# A nanobody against a TonB C-terminal domain

A tryptophan, set in a loop just past a helix, was the most distinctive residue of this site. It belonged to our target, a TonB C-terminal domain-containing protein from Candidatus Defluviicoccus seviourii, and the binder was a nanobody of 126 residues. Every structure and outcome here came from prediction, so effects on binding were informed guesses that no experiment had checked.

Target sequence: MPRYPPAARRRGIEGKVVLDVLVSAEGQALSVEIARSSGSSLLDEAARETVGRWRFRPAMREEEVVQARATVPVQFSLIAHAP

Starting nanobody: QVQLVESGGGLVQPGGSLRLSCAASGSNFRSNNMGWYRQAPGKQRELVAHITPGGIEIYADSVKGRFTISRDNAKNTVYLQMNSLKPEDTAVYYCNEAAPDGGIALFGDSGGDSSWGQGTQVTVSS

The predicted pose of the binder on its target:
């Protein structure tokens, strides 16, 4: 289960990270690169690690499974349960 | 205005299966990202599964191999097939719709630009 990075939570750091993921024909993340940083290395690295563990259904071209890149934006937001 | 209605939750024993459905209305369902999230009491909402308009499926590590997301564009419906359920899967499950460039919400509330359903309770208990 992914966790909000504790140092980022303590400091109130939020943001969006855009990742470029190379997805194998078997559905694994072969590479995960930061396409657009959140401005925080804490969030960027947490996103890379988290997305790298995700499983993807591989892309299909006609009836064949193919390796393909996916653009994956992820959002880090602290819970705002204002009444 | 998009409305999302989840169904299919319930009480099930460990090892059991459930299939959640989320019917969407009022938007470009075919063009949008759809996702399932869950939230246990006192915990942050977390991603379970995500499906893009192009059919790319993404799963949290905790559910890999057990859950399958799918979409039926003709019925404007997204599904979550949950197999081999465990007590730690107990949560309210929420359907989410986001624009193509919207971020997958890893934690907390993703803000006001996403559409969320009302949630459906899944309880896995002996």
């Amino acid at each position: 289960m992914p966790r909000y990075p504790p140092a980022a939570r303590r400091r109130g750091i939020e943001g969006k990270v855009v990742l470029d993921v190379l997805v194998s024909a078997e559905g694994q993340a072969l590479s995960v690169e930061i396409a657009r940083s959140s401005g925080s290395s804490l969030l960027d690295e947490a996103a890379r690690e988290t997305v790298g563990r995700w499983r993807f259904r591989p892309a299909m071209r006609e009836e064949e499974v193919v390796q393909a890149r996916a653009t994956v934006p992820v959002q880090f937001s602290l819970i705002a349960h204002a009444p | 205005q998009v409305q999302l209605v989840e169904s299919g939750g319930g009480l099930v024993q460990p090892g059991g299966s459930l299939r959640l459905s989320c019917a969407a209305s009022g938007s470009n369902f075919r063009s949008n990202n759809m996702g399932w999230y869950r939230q246990a009491p006192g915990k942050q909402r977390e991603l379970v599964a995500h499906i893009t308009p192009g059919g790319i499926e993404i799963y949290a590590d905790s559910v890999k191999g057990r859950f399958t997301i799918s979409r039926d564009n003709a019925k404007n419906t997204v599904y979550l097939q949950m197999n081999s359920l465990k007590p730690e899967d107990t949560a309210v499950y929420y359907c989410n719709e986001a624009a193509p460039d919207g971020g997958i919400a890893l934690f907390g509330d993703s803000g006001g630009d996403s559409s969320w359903g009302q949630g459906t309770q899944v309880t896995v208990s002996s």

Residues were numbered sequentially along each chain, without an antibody numbering scheme. At the start, the binder's L47, I58, I104 and L106 gathered around that tryptophan, the target's W54. CDR2 made backbone hydrogen bonds with the target's R55 and R57, and CDR3 did so with P73 and Q75. All mutations were in the binder, and each variant was built on the running best and compared with it.

1. I104M, in CDR3, ranked worse. The isoleucine had rested on the target's W54 while its backbone bonded to P73 and Q75. With methionine, no reliable binding arrangement was predicted. Perhaps a flexible chain supported this stretch less well than isoleucine, whose branch near the backbone favors an extended strand.

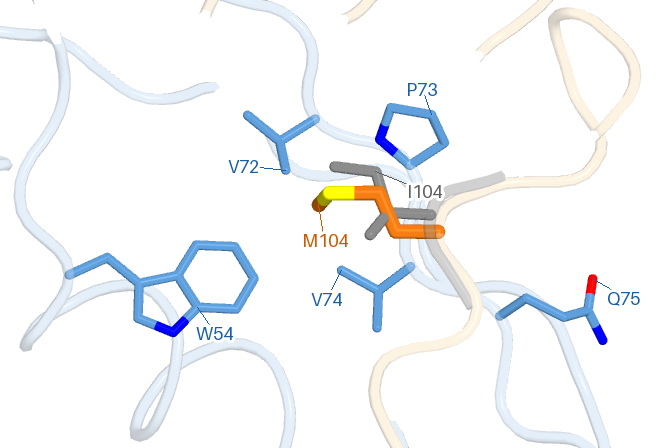
I104M near the target's W54, P73 and Q75, with the old side chain gray, the new one orange and target residues blue. Throughout, dashed lines are the polar contacts of just the one model drawn; the text counts only contacts that most of the models share.

2. T52L in CDR2, together with L106F in CDR3, ranked better and became the running best. T52 had lacked a steady partner, whereas leucine reached the target's V72 and P73. F106 kept the old contacts with W54, V74, F76 and Q75, adding P2, T50 and a backbone bond to S77. The binder also shifted, and its D101 formed a salt bridge with the target's K16. Greater hydrophobic coverage may have helped, but neither mutation could be credited alone.

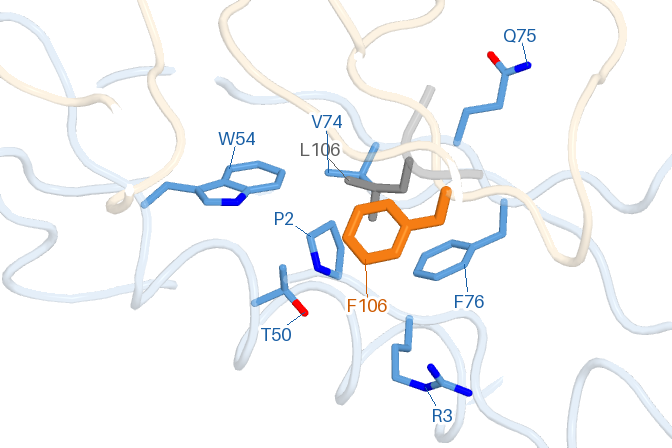
L106F with the target's P2, T50, W54, V74 and F76.

3. Pairing E57D in CDR2 with D101Y in CDR3 ranked far worse, leaving no dependable model of the complex. E57 had held the target's R57 through a salt bridge, packing and a backbone bond, and D101 had paired with K16. Aspartate shortened one acid and tyrosine removed the other, so either change could have been responsible.

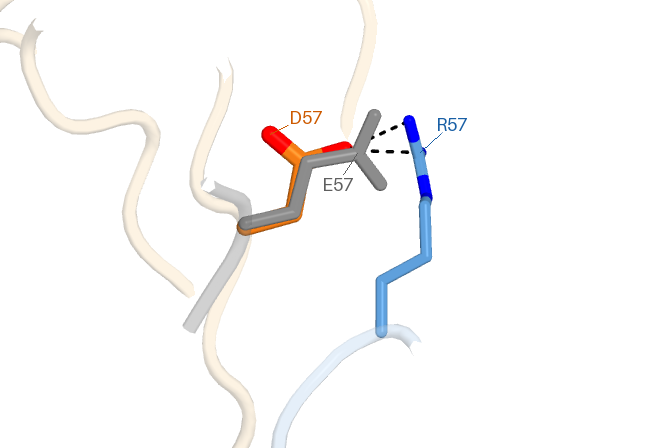
E57D beside the target's R57.

4. With D109G, in CDR3, the design ranked better, and the glycine was carried forward. The aspartate had leaned on the target's I79, an unrewarding partner for a charge. Glycine instead made a backbone hydrogen bond with L78, probably because its freedom let the loop follow the target's chain more closely.

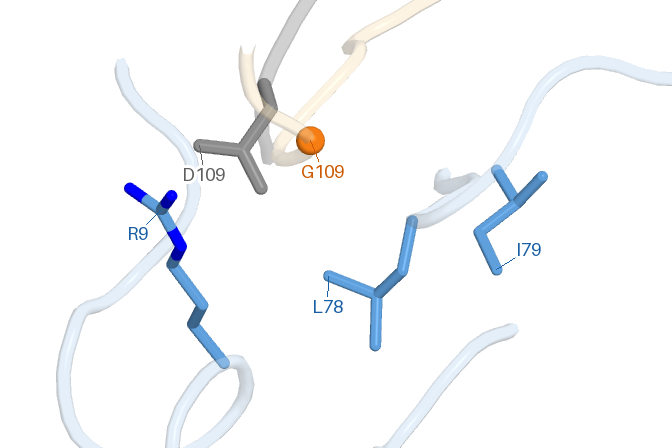
D109G near the target's R9, L78 and I79.

5. G103I and I104L, neighbors in CDR3, together ranked far worse. G103 had only brushed the target's P73, while I104 had supplied the W54 contact and two backbone bonds. The variant could not be placed with confidence. Crowding at 103 or altered branching at 104 might have disturbed the strand pairing.

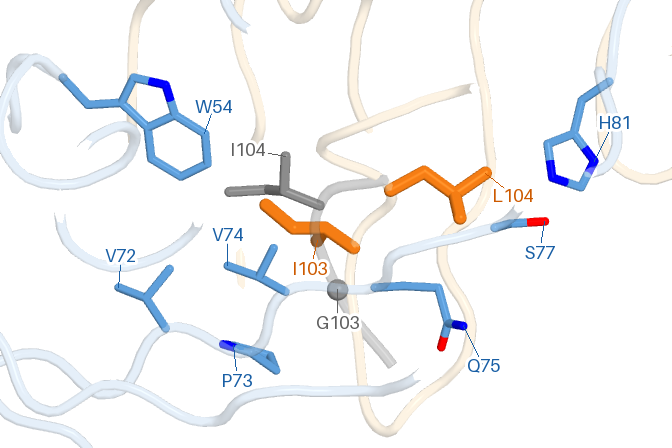
G103I and I104L with the target's W54, P73, V74 and Q75.

6. F106I ranked far better and took over as the running best. Isoleucine gave up the ring's contacts with the target's P2 and W54, kept T50, V74 and F76, and added R3. Both backbone bonds, to Q75 and S77, survived, although the binder's L52 lost its packing on V72. I inferred that a compact, strand-favoring side chain suited this hydrophobic patch better than a broad ring.

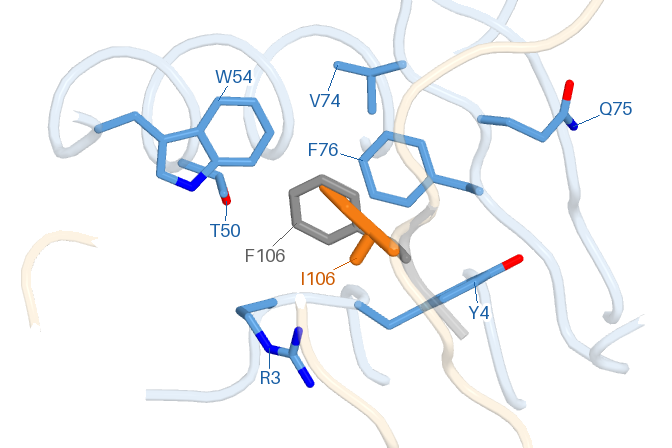
F106I among the target's R3, T50, W54, V74 and F76.

7. I58K, in CDR2, ranked far worse. Isoleucine had nestled against the target's W54, F56 and V72, and with lysine the prediction settled on no credible complex. Burying a positive charge among those hydrophobic residues was probably too costly.

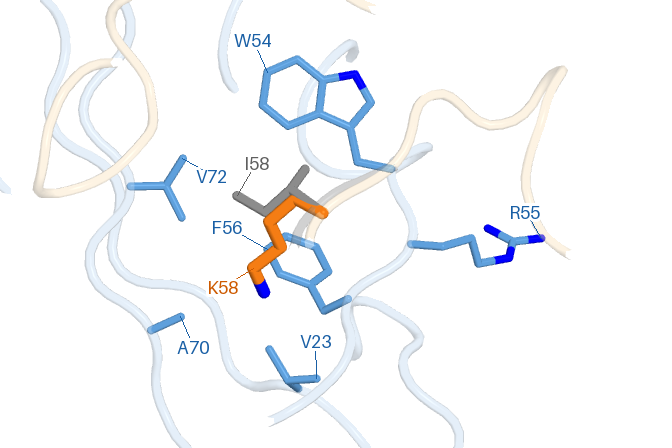
I58K, laid onto the earlier design's pose, near the target's W54, F56 and V72.

8. Next door, Y59N ranked about the same and was not kept. Asparagine preserved the backbone bond to the target's R55, an interaction that did not require the ring. The binder's D61 moved its salt bridge from R55 to R3, while I58 lost V72 and G108 lost its bond to R9. These changes apparently balanced out.

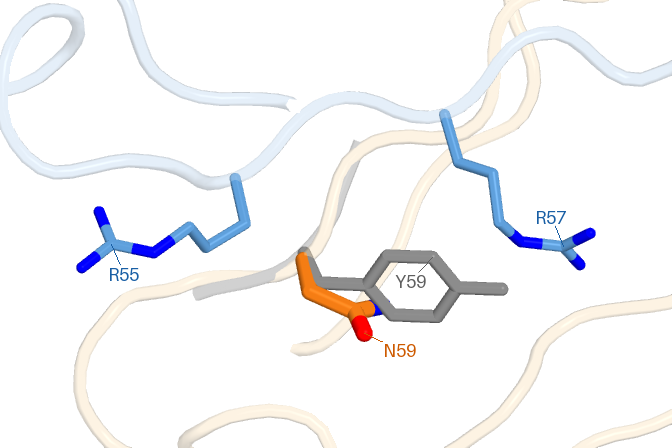
Y59N beside the target's R55 and R57.

9. At the same position, Y59F ranked worse. The backbone bond to the target's R55 again remained, and the binder's F107 even gained a contact with I79, so the contacts did not explain the drop. Tyrosine and asparagine both carry a polar group that phenylalanine lacks, which may have mattered.

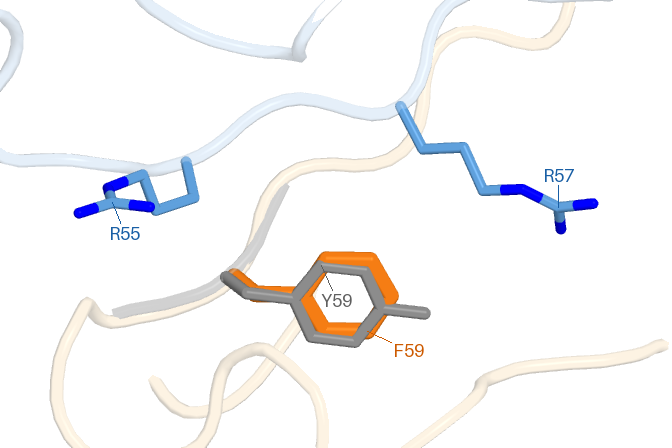
Y59F beside the target's R55 and R57.

10. The CDR3 pair F107S and G109W ranked worse. F107 had lain against the target's S77 and A80, whereas serine merely grazed Y4. Tryptophan covered L78 and A80, but glycine's backbone bond to L78 disappeared, as did the bond from the binder's G108 to R9. The new packing seemingly failed to repay the combined losses.

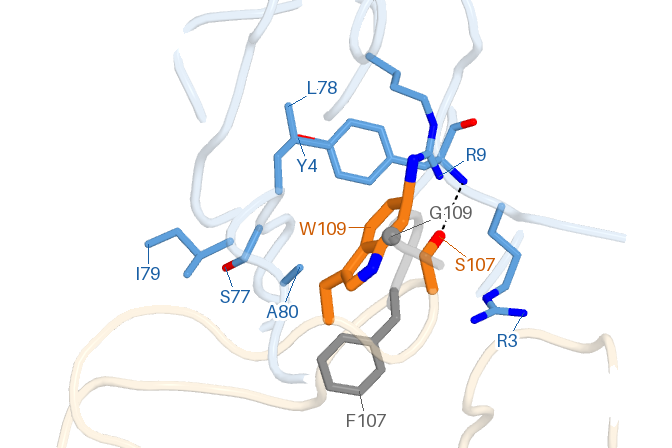
F107S and G109W near the target's Y4, S77, L78 and A80, with the old binder laid onto the new pose.

11. I58L ranked far worse. Leucine still touched the target's W54 and F56 but missed V72, and the binder's I106 and F107 lost R3 and S77, respectively. The V72 contact had also vanished harmlessly with Y59N, so its loss was an incomplete explanation. Taken with the lysine result, this suggested that position 58 needed isoleucine's shape as well as its hydrophobicity.

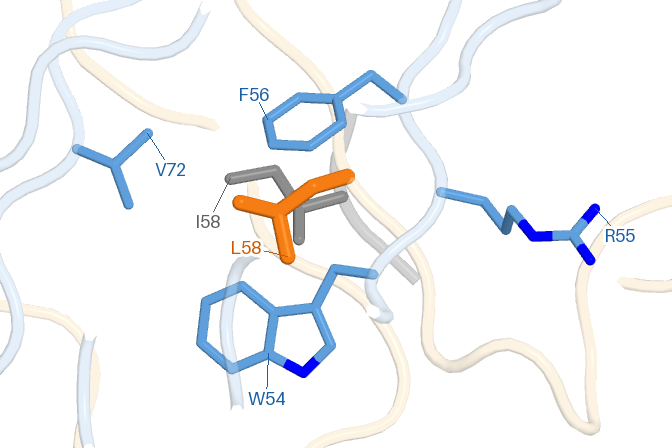
I58L against the target's W54, F56 and V72.

12. On its own, G109F ranked worse. The ring reached the target's A80 and A82, replacing glycine's backbone bond to L78. The binder shifted, and its I106 lost both the R3 contact and the backbone bond to S77. As with aspartate and tryptophan, a side chain here seemed to keep the loop from pairing with L78.

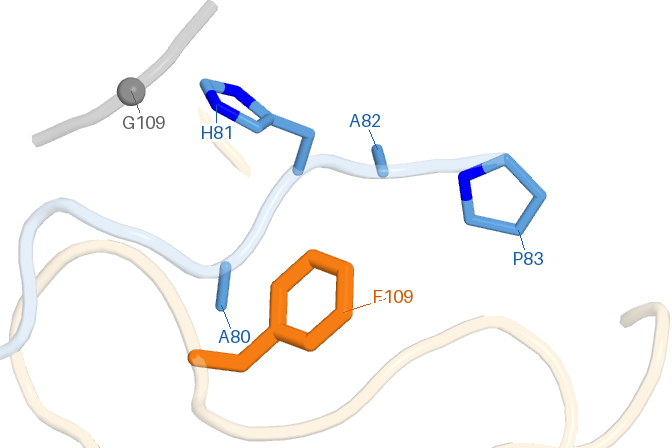
G109F near the target's A80 and A82, with the old binder laid onto the new pose.

13. L52H, in CDR2, ranked far worse. By then leucine was only skimming the target's T71, V72 and P73, and histidine retained just a faint touch on T71. A polar ring may have suited that largely nonpolar surface poorly, though such light contacts hardly accounted for so large a fall.

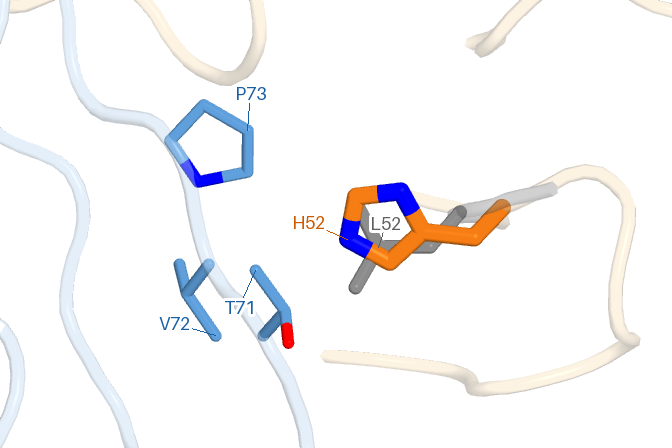
L52H near the target's T71, V72 and P73.

14. Combining G55I in CDR2 with G103T in CDR3 ranked far worse and yielded no trustworthy placement. The binder's G55 had no stable target contact, and G103 had lain lightly along the target's P73, V74 and Q75. Both mutations put a branched side chain where glycine may have allowed a turn or a close approach.

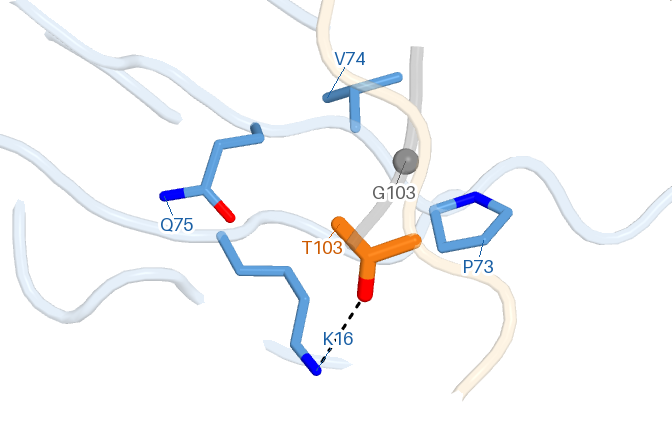
G103T with the target's K16, P73, V74 and Q75.

15. N96H with S115F, at opposite ends of CDR3, ranked far worse. N96 had just reached the target's P83, while S115 had packed on A82 and hydrogen-bonded to its backbone. Neither replacement held a steady contact. Losing this hold on the target's tail was a plausible cause, but the two mutations were not separated.

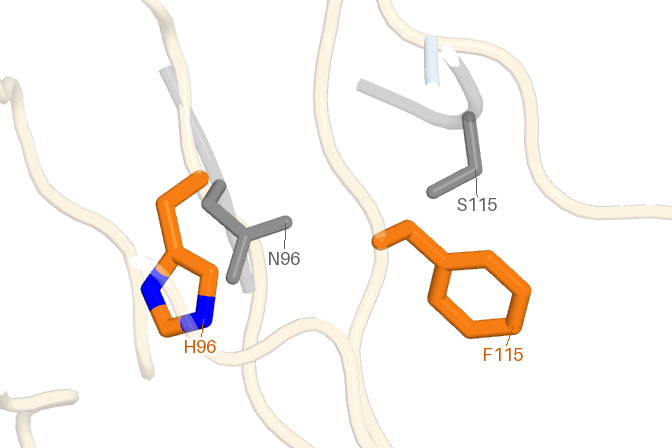
N96H and S115F, with the old binder laid onto the new pose and no target residue close enough to be drawn.

16. Tried alone, G55I ranked worse. Where glycine had made no lasting contact, isoleucine brushed the target's R57, and the binder's L52 regained its packing on V72. Nothing there explained the decline, so strain in CDR2 was one possibility. The steeper fall in variant 14 suggested that G103T had added a penalty of its own.

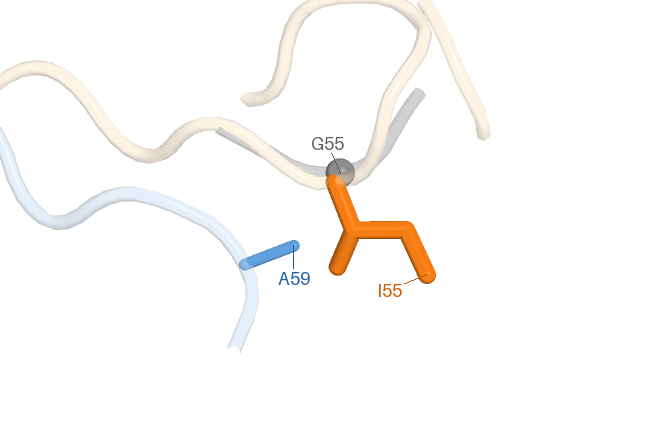
G55I near the target's A59.

17. I106F plus G108D, both in CDR3, ranked far worse. Phenylalanine recovered the target's P2 and W54 and lost R3. Aspartate made a salt bridge with R9 and touched Y4 and L78, but glycine's backbone bonds to R9 and S77 were gone. Since I106F reversed the large gain of variant 6, the aspartate's own effect remained uncertain.

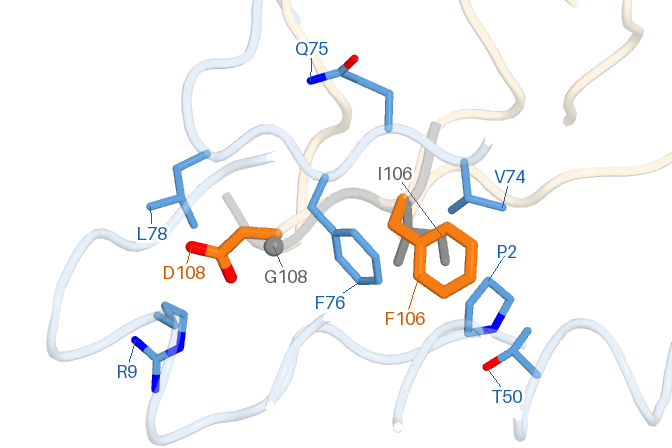
I106F and G108D with the target's P2, R9, T50, V74, F76 and L78.

18. G102L, in CDR3, ranked worse. Glycine had made glancing contact with the target's K16, P73 and Q75, and leucine added only an equally faint touch on V74. It found no real packing, and may have cost the loop a shape that glycine allowed.

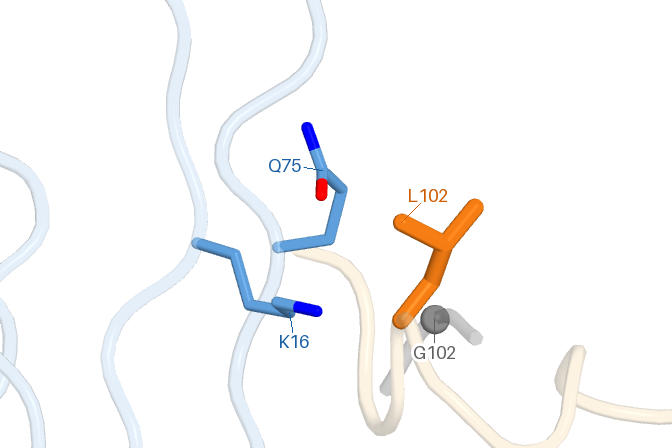
G102L beside the target's K16 and Q75.

19. I106G ranked far worse. Removing the side chain erased the packing on the target's R3, T50, V74 and F76. The backbone bond to Q75 persisted, but those from binder positions 106 and 108 to S77 were lost. The binder's F107 moved onto P2 and T50, apparently without compensating. Although a ring had seemed too bulky here, the patch still appeared to need filling.

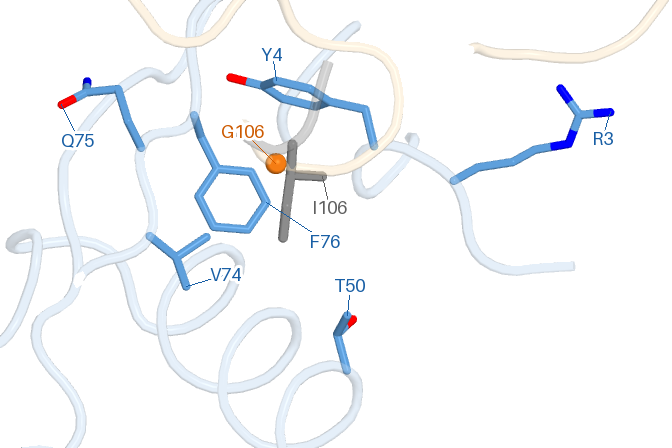
I106G among the target's R3, T50, V74 and F76.

The best design overall was variant 6, which carried T52L, L106I and D109G. It ranked far better than the starting nanobody, and its interface was predicted with confidence.

Final nanobody: QVQLVESGGGLVQPGGSLRLSCAASGSNFRSNNMGWYRQAPGKQRELVAHILPGGIEIYADSVKGRFTISRDNAKNTVYLQMNSLKPEDTAVYYCNEAAPDGGIAIFGGSGGDSSWGQGTQVTVSS

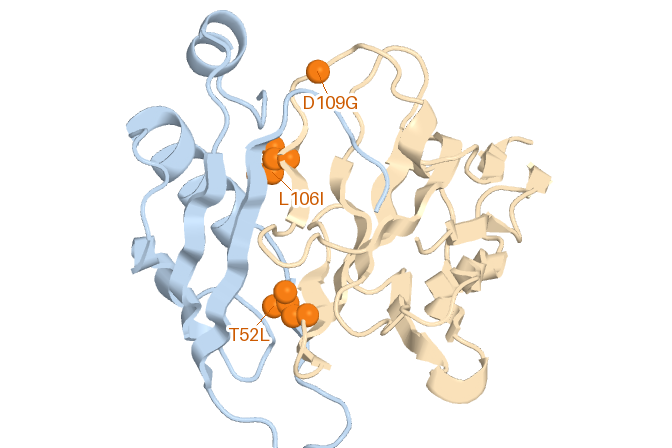
The whole final complex, with the target pale blue, the binder pale orange and the side chains that differ from the start as orange spheres.

So what did this target want? The predictions favored backbone pairing along two stretches, with CDR2 against the target's R55 and R57, and CDR3 along P73 to L78. They favored isoleucine at binder positions 58 and 104, beside the target's W54, and at 106, against T50, V74 and F76. Leucine at 52 was preferred to histidine, and position 59 accepted tyrosine or asparagine. The binder's E57, D101, F107 and S115 also seemed worth keeping, although each was changed only as part of a pair.

The predictions also favored glycine at binder positions 55, 102 and 109, and less certainly at 103 and 108. The things to avoid were bulk at those glycines, a charge or even leucine at 58, and either a ring or an empty space at 106. Extra contacts were a poor bargain in these models when they came at the expense of backbone hydrogen bonds.